# Mutating an antibody Fv against a Streptomyces protein

The target is a carboxymuconolactone decarboxylase family protein from Streptomyces.

Target sequence: MRLPYPRPEDHPEPLKEVPPLNLFRAFGNAPAYTGGLIDLGLVGLGKLVLTPRQRELLILDTATSTGSAYVTQAHVPFGQAVGITGEQASFIRQREPLPGPFLPEEAALLAVGRELLQSATCTGEAIQRAHLLCGARAVTETLILVGYYRLVCGFANALDVEPDGKSTHMLPYAS

Starting heavy and light chains, each numbered sequentially: VH: EVQLVQSGAEVKKPGASVKVSCKASGYTFTDSAIHWVRQAPGQGLEWMGRINANNGGTNYAQKFQGRVTMTRDTSISTAYMELSRLRSDDTAVYYCARGWGKYWGQGTLVTVSS VL: QSVLTQPPSVSEAPRQRVTISCSGSSSDIGSYILHWYQQLPGKAPKLLIYYGDERPAGVSDRFSGSKSGTSASLAISGLQSEDEADYYCAAYNWIIRTSVFGGGTKLTVL

The predicted pose of the binder on its target:
């Protein structure tokens, strides 16, 4: 990593009851942001109308779009737990054009995410199609989730955050 | 050295409330959450909830939601657990623990009897 | 809502090795940080293992933990009479910040 991780004695409170992921440790160098960044990520794990599968598709597509090895490695197993097939993961990894081997609603959400990442905006057509298929809450959540993971991926890339080793922690989607 | 010192044993009637204190020393109080765990006679450990000592945020076990209130006073490094509408099956030893429980209070016996 | 299942009791001879299991429900379980506690009669619990396999300073290396999927194990080698205690696993769901204890396992050293 391009900066030192904070010493354990310097860990802000939000780090003390979470898995010691290298990303979280790196957030700890900015104590004022640490809790907010972790909490925003936790919203994406349990409090959305986006299904767990839809979330993991968007996260993996964002990570591969930004070239984040850290987020990609962390989320491949999460994607498998929610039914993303090896073929679907490979399609995302190779940056193949949509719709690919995805349901229409999945492809519509992925299209919104890809446009946001490419242009920092979306066409009215992409938003309208995703709205029609998935509803306004799902589209709004997609924009926020993709934006959040763009931030996380950029942070991890900029600091060369090291991949996590094998962990004793349970997976978020427990299988 | 880290210490958690709890208030003394209490005897309560059904329908009353009890407030147990947990005074911490030997560390920066706001650096760790305080967890509350109880144990009825002859029974196992039961997690009740936690409080973030820095911002006061709480999370409770569903069983106690609506009956338990956890607070803290950072000026005296003290956490509190209040359990209302007591029943005889609330008779237990109540523990506070720092973080993941490397350090525990000595326990407070609360007896609920008519 | 998660339930952690432990055997109610285990026994083994002195100087032998014993394993205590802890398994979780497979339904809607978030991420768990797993810990193990020892409780001697009349005493407060004592942390033995945290994060599934790490020992706090002062805990003998006779105690070890492992975790796979939704289950975990505590192993105690070189059993001694002072190891007779109740042993609890606990799972902390760090996503919703709630915890649950297993039912506990009474260890007898025969």
């Amino acid at each position: 990593m391009r900066l030192p991780y904070p010493r354990p004695e310097d860990h802000p409170e939000p780090l003390k009851e979470v898995p010691p992921l290298n990303l979280f440790r790196a957030f700890g160098n900015a104590p004022a942001y640490t809790g907010g960044l972790i909490d925003l990520g936790l919203v994406g794990l349990g409090k959305l109308v986006l299904t767990p599968r839809q979330r993991e598709l968007l996260i993996l597509d964002t990570a591969t779009s930004t070239g984040s090895a850290y987020v990609t490695q962390a989320h491949v197993p999460f994607g498998q737990a929610v039914g993303i097939t090896g073929e679907q993961a490979s399609f995302i990894r190779q940056r193949e054009p949509l719709p690919g081997p995805f349901l229409p609603e999945e492809a519509a959400l992925l299209a919104v995410g890809r446009e946001l990442l490419q242009s920092a905006t979306c066409t009215g057509e992409a938003i309208q199609r995703a709205h029609l298929l998935c509803g306004a809450r799902a589209v709004t959540e997609t924009l926020i989730l993709v934006g959040y993971y763009r931030l996380v991926c950029g942070f991890a890339n900029a600091l060369d955050v090291e991949p996590d080793g094998k962990s004793t922690h349970m997976l978020p989607y427990a299988s | 050295e880290v210490q958690l010192v709890q208030s003394g044993a209490e005897v309560k009637k059904p329908g009353a409330s009890v407030k147990v204190s947990c005074k911490a020393s030997g560390y920066t109080f706001t650096d760790s959450a305080i967890h509350w765990v109880r144990q009825a006679p002859g029974q196992g450990l039961e997690w009740m909830g936690r409080i973030n000592a820095n911002n006061g945020g709480t999370n409770y076990a569903q069983k106690f939601q609506g009956r338990v209130t956890m607070t803290r006073d950072t000026s005296i490094s003290t956490a509190y657990m209040e359990l209302s509408r007591l029943r005889s099956d609330d008779t237990a030893v109540y523990y506070c623990a720092r973080g993941w429980g490397k350090y525990w209070g000595q326990g407070t016996l609360v007896t609920v009897s008519s | 809502q998660s339930v952690l299942t432990q055997p109610p009791s285990v026994s083994e001879a002195p100087r032998q090795r014993v394993t205590i299991s802890c398994s979780g429900s497979s339904s809607d379980i978030g991420s768990y940080i797993l810990h193990w506690y020892q409780q001697l009669p009349g005493k407060a619990p004592k942390l033995l293992i945290y994060y599934g396999d790490e020992r706090p300073a002062g805990v003998s290396d006779r105690f070890s933990g492992s975790k796979s999927g939704t289950s975990a194990s505590l192993a105690i080698s070189g059993l001694q009479s002072e190891d007779e205690a109740d042993y609890y696993c606990a799972a902390y769901n760090w996503i919703i910040r709630t915890s649950v204890f297993g039912g506990g396992t009474k260890l007898t050293v025969l």

All structures and effects described here come from computation, and none was measured experimentally.

Trial 1. Problem: What does light W94F do to the starting design? Solution: It is expected to reduce affinity sharply. In CDR-L3, Trp94 rests against target Val18, Pro19, Phe24 and Leu42, whereas the Phe variant cannot be placed reliably. The smaller ring probably covers too little of this hydrophobic patch.

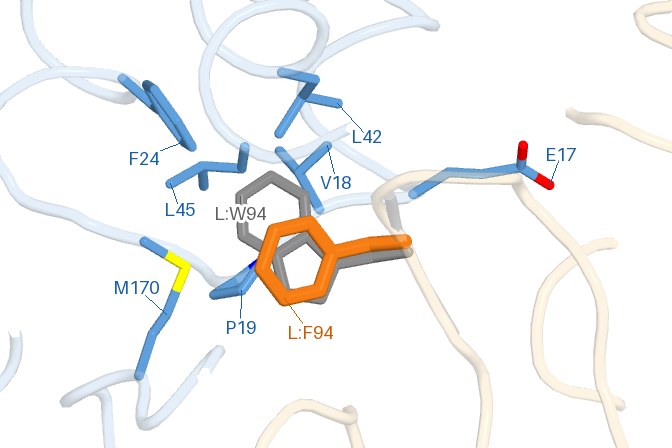
Light W94F near target Val18, Pro19, Phe24 and Leu42, with the old side chain gray, the new orange and the target blue. In every panel, a dashed line is a polar contact in that particular model; only those that persist from model to model count as bonds in the text.

Trial 2. Problem: How do heavy D31S and light I33L fare together? Solution: Predicted binding is improved, and both are carried forward. Heavy Ser31 in CDR-H1 keeps a backbone hydrogen bond with target Lys16, and light Leu33 in CDR-L1 still meets target Val18 and Pro19. Light Tyr51 gains a hydrogen bond to the target Lys16 backbone. The fit may be closer, but this trial cannot credit either mutation alone.

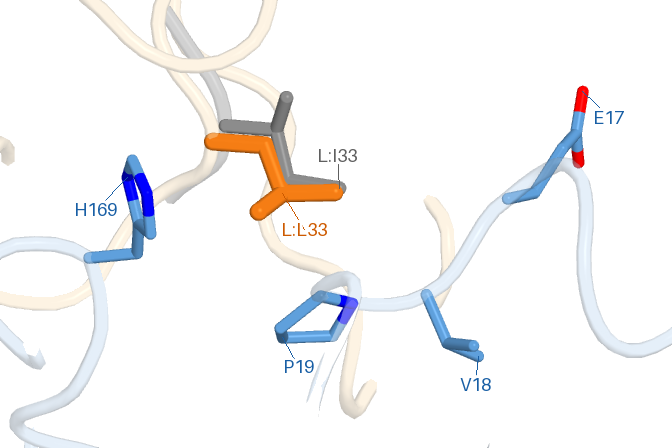
Light I33L beside target Glu17, Val18 and Pro19.

Trial 3. Problem: What follows from light Y51F with light R97D? Solution: The predicted effect is strongly negative, and no dependable complex emerges. Tyr51 in CDR-L2 hydrogen-bonds to the backbone of target Lys16 and Val18, and Arg97 in CDR-L3 pairs with target Asp39. Phe lacks the hydroxyl and Asp would face a like charge, so either could be responsible.

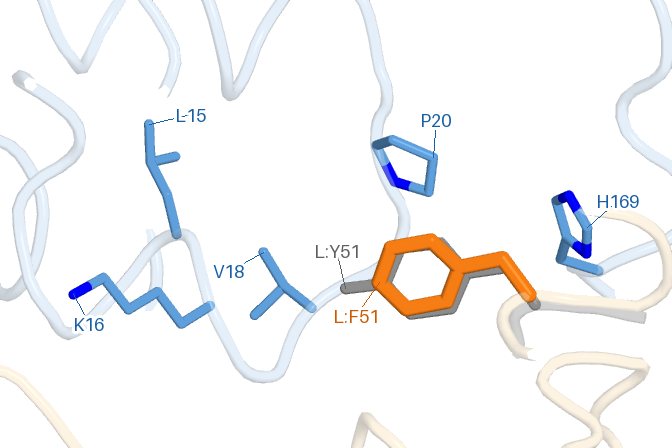
Light Y51F, laid onto the earlier design's pose, with target Lys16, Val18 and Pro20.

Trial 4. Problem: What about light R97K alone? Solution: It is predicted to diminish binding. Lys retains the salt bridge to target Asp39, so the contacts do not explain the loss. Arginine's broader charged group may offer better hydrogen-bond geometry.

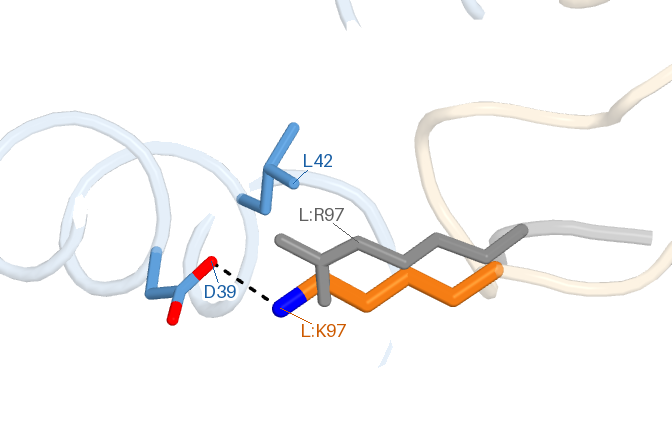
Light R97K with target Asp39 and Leu42.

Trial 5. Problem: How does light Y32K, in CDR-L1, affect binding? Solution: It is expected to enhance affinity and joins the best design so far. Neither Tyr nor Lys touches the target steadily, suggesting an indirect effect. Light Trp94 trades packing against target Met170 for a hydrogen bond to its backbone, while light Ile95 loses contact with target Leu42.

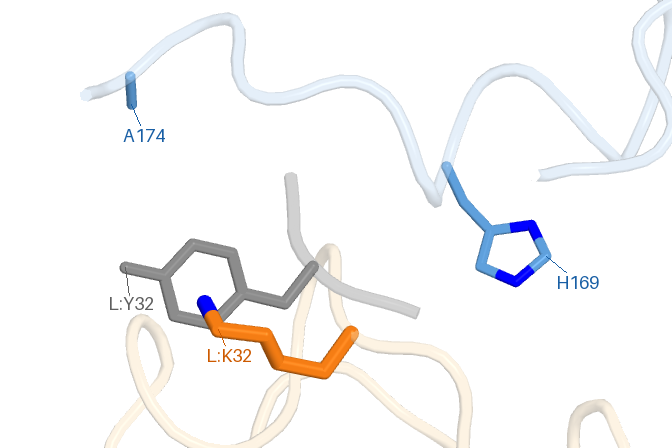
Light Y32K with target His169 and Ala174.

Trial 6. Problem: What happens with heavy S31N and light W94Y? Solution: Predicted binding is reduced. Heavy Ser31 by now only grazes the target, and Asn restores a backbone hydrogen bond with target Lys16. Light Tyr94, however, loses target Val18, Phe24 and Leu171, along with the Met170 backbone bond. The lost hydrophobic coverage plausibly outweighs the gain.

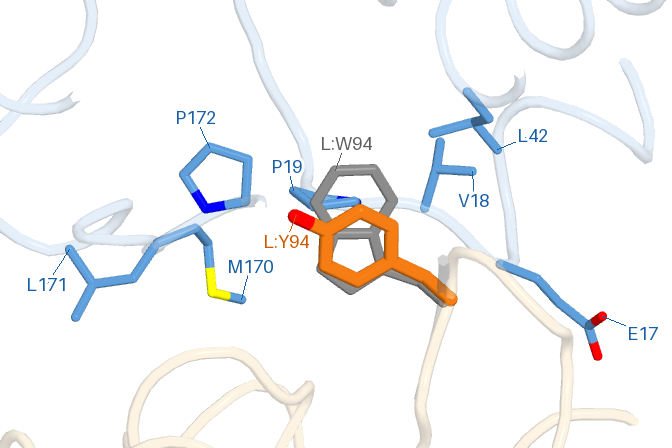
Light W94Y among target Val18, Pro19, Leu42 and Met170.

Trial 7. Problem: How does heavy R98Y combine with light L33F? Solution: The variant is far less likely to bind, by the model, and finds no trustworthy placement. Replacing Arg98 in CDR-H3 removes a positive charge near target Lys16, which ought to relieve repulsion. Phe may be too bulky where light Leu33 meets target Val18 and Pro19, but the cause is unresolved.

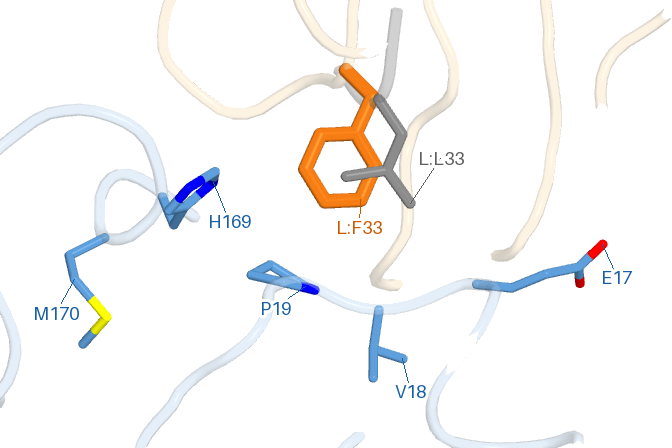
Light L33F near target Glu17, Val18 and Pro19.

Trial 8. Problem: What is the effect of light L33T plus light Y51L? Solution: They are predicted to diminish binding greatly. The shorter, more polar Thr33 keeps target Pro19 but loses Val18. Leu51 touches target Pro20 but cannot make tyrosine's bonds to the Lys16 and Val18 backbone. Both mutations probably loosen the hold on the same stretch of target.

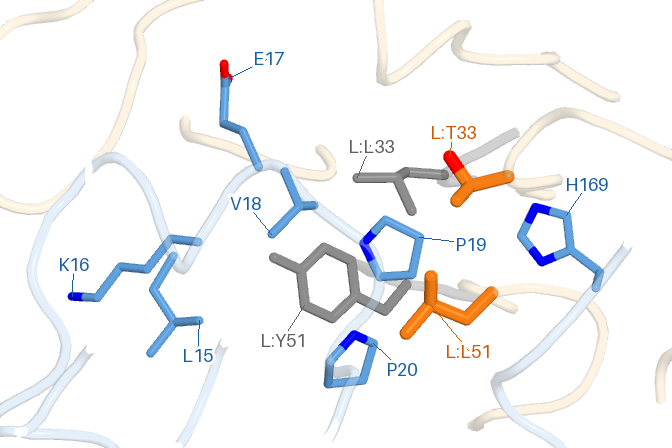
Light Y51L and L33T along target Leu15 through Pro20.

Trial 9. Problem: What do light I29L and G30E do in CDR-L1? Solution: The predicted effect is negative. Before and after, light position 29 has no steady contact and position 30 only brushes target His169 and Met170. Light Trp94 loses its bond to the target Met170 backbone, perhaps through a small loop rearrangement.

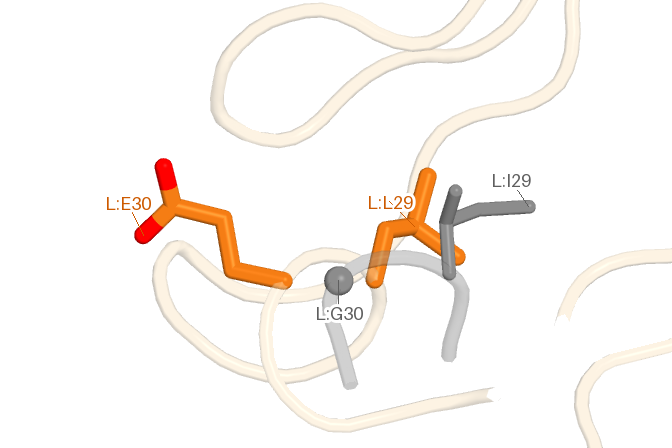
Light G30E and I29L, with no target residue close enough to draw.

Trial 10. Problem: How do heavy S31D and W100R perform? Solution: They are predicted to boost binding, and both are kept. The restored Asp31 lies against target Glu13. In CDR-H3, Arg100 preserves tryptophan's packing and backbone bond with target Lys16, though not its Glu17 contact. Heavy Arg98 exchanges its proximity to target Lys16 for a salt bridge with Glu13. Better charge pairing may explain the pair's gain.

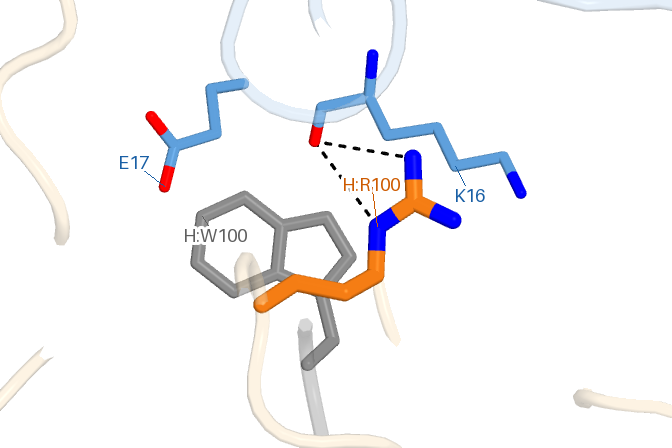
Heavy W100R beside target Lys16 and Glu17.

Trial 11. Problem: What does the reversion light L33I do? Solution: It is expected to reduce affinity. Leu33 reaches target Glu17, Val18 and Pro19, but Ile reaches only Val18. Heavy His35 also loses its bond to target Glu17, and heavy Asp31 its contact with Glu13. Since Leu and Ile are isomers, the position of the branch appears to matter.

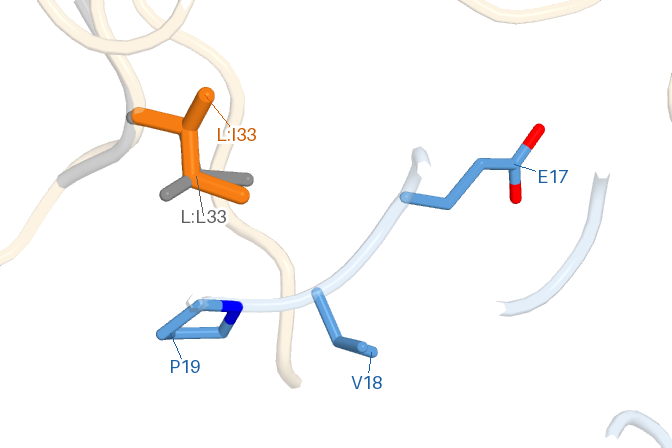
Light L33I with target Glu17, Val18 and Pro19.

Trial 12. Problem: What comes of exchanging aromatics through light Y51W and W94Y? Solution: Predicted binding is greatly reduced. Trp51 spreads across target Glu17 through Pro20, keeping the Val18 backbone bond but losing one to Leu15. Tyr94 gives up target Phe24 and Met170. The antibody shifts, and heavy His35 and light Tyr92 lose contacts with target Glu17, so extra packing in one place seems not to offset the wider disruption.

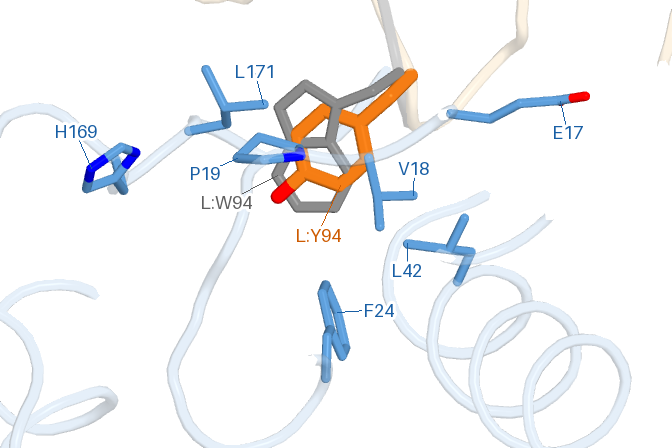
Light W94Y near target Val18, Pro19, Phe24 and Leu42.

Trial 13. Problem: How do heavy D31E and R100Y compare with the best design so far? Solution: The variant is less likely to bind, by the model. The longer Glu31 only skims target Glu13 and Pro14. Tyr100 still leans on target Lys16 but lacks arginine's bond to its backbone. Either loss could account for the result.

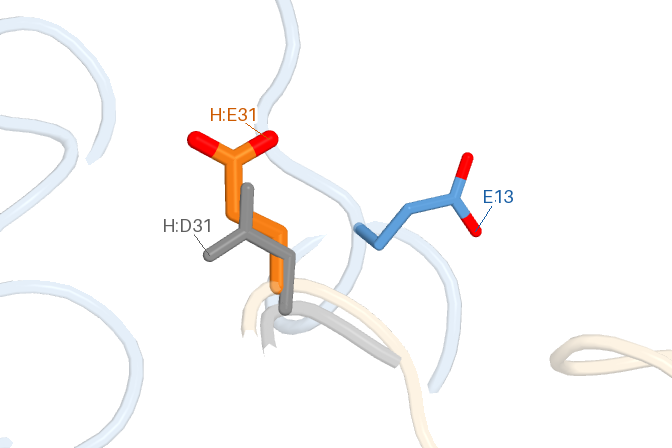
Heavy D31E beside target Glu13.

Trial 14. Problem: What results from heavy R98Y with light Y51L? Solution: The predicted effect is negative. Heavy Tyr98 replaces the salt bridge to target Glu13 with a hydrogen bond, and heavy Ser32 loses its own bond to that residue. Light Leu51 retains target Pro20 but forfeits the Leu15 and Val18 backbone bonds. Packing survives at both sites, pointing to the polar interactions as the likely cost.

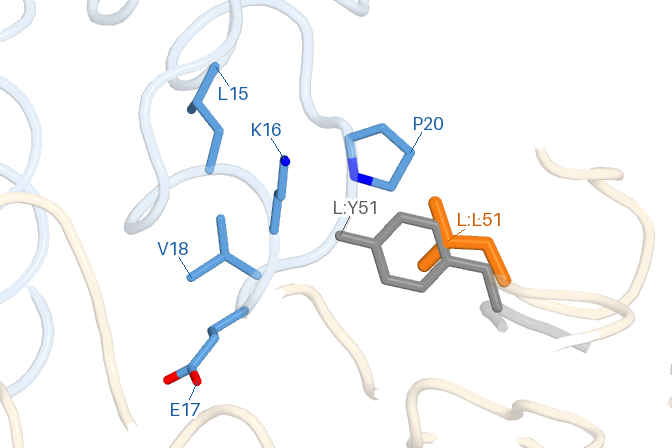
Light Y51L with target Leu15, Val18 and Pro20.

Trial 15. Problem: What does light Y92F do in CDR-L3? Solution: Predicted binding is essentially unchanged, and Tyr stays. Phe loses the hydrogen bond to target Glu17 but still sits against it, suggesting that the hydroxyl adds little. Other polar partners of Glu17 may suffice.

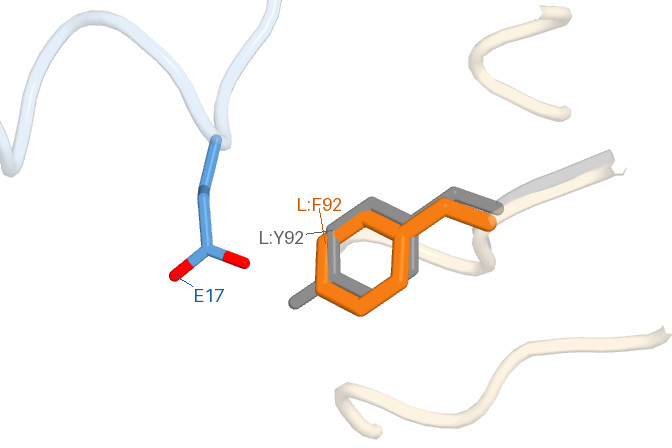
Light Y92F beside target Glu17.

Trial 16. Problem: How does heavy G99R fare alongside light W94Y? Solution: The pair is expected to reduce affinity substantially. Heavy Gly99 in CDR-H3 scarcely reaches target Glu17, while Arg forms a salt bridge with Glu13 but approaches the positive Lys16. Light Tyr94 loses target Val18, Phe24 and Met170. Repulsion and reduced hydrophobic coverage may both contribute.

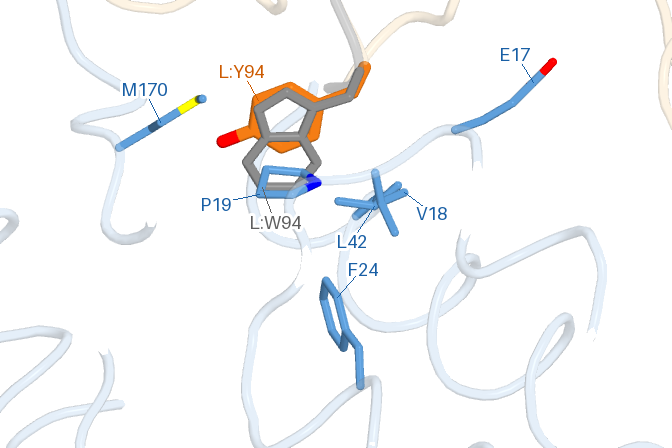
Light W94Y among target Val18, Phe24, Leu42 and Met170.

Trial 17. Problem: What happens with heavy H35R and G99R? Solution: They are predicted to diminish binding. In CDR-H1, Arg35 turns histidine's hydrogen bond with target Glu17 into a salt bridge, and Arg99 again pairs with target Glu13 close to Lys16. Hydrogen bonds from heavy Ser32 to target Glu13 and from light Tyr51 to the target Leu15 backbone disappear. Crowding and repulsion may outweigh the new salt bridges.

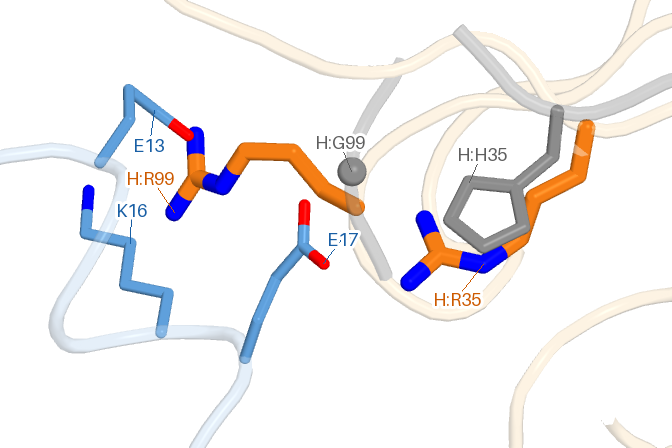
Heavy G99R and H35R with target Glu13, Lys16 and Glu17.

The overall best design comes from trial 10 and carries heavy W100R, light Y32K and light I33L, with heavy position 31 back at Asp. Its predicted binding is greatly improved over the start, and its modelled interface is moderately confident.

Final sequences: VH: EVQLVQSGAEVKKPGASVKVSCKASGYTFTDSAIHWVRQAPGQGLEWMGRINANNGGTNYAQKFQGRVTMTRDTSISTAYMELSRLRSDDTAVYYCARGRGKYWGQGTLVTVSS VL: QSVLTQPPSVSEAPRQRVTISCSGSSSDIGSKLLHWYQQLPGKAPKLLIYYGDERPAGVSDRFSGSKSGTSASLAISGLQSEDEADYYCAAYNWIIRTSVFGGGTKLTVL

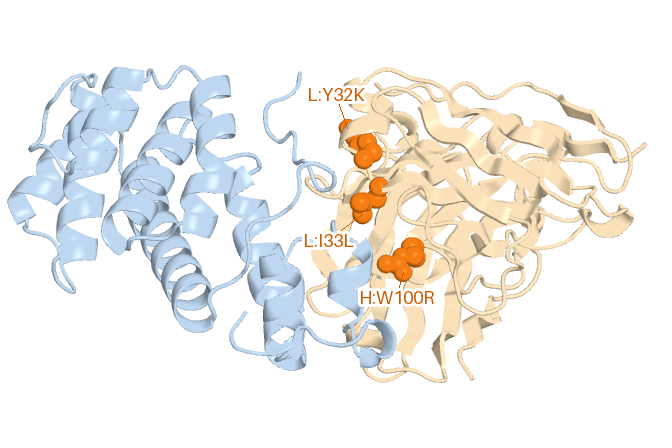
The final complex, with the target pale blue, the binder pale orange and side chains that differ from the start as orange spheres.

In the light chain, the predictions favor Trp94 across the hydrophobic patch of target Val18, Pro19, Phe24, Leu42 and Met170, with Leu33 fitted against target Val18 and Pro19. They also favor light Tyr51, whose hydroxyl can reach the target backbone, light Arg97 over Lys opposite target Asp39, and light Lys32, apparently for indirect reasons. Light position 92 accepts Tyr or Phe.

In the heavy chain, the favored arrangement is polar: Asp31, Ser32 and Arg98 around target Glu13, His35 and Arg50 at target Glu17, and Arg100 bonded to the target Lys16 backbone.

The predictions argue against smaller rings at light 94 and Ile at light 33. On the evidence of paired mutations only, they also discourage Thr or Phe at light 33, replacing light Tyr51 or heavy Arg98, and adding arginine at heavy 99, close to target Lys16.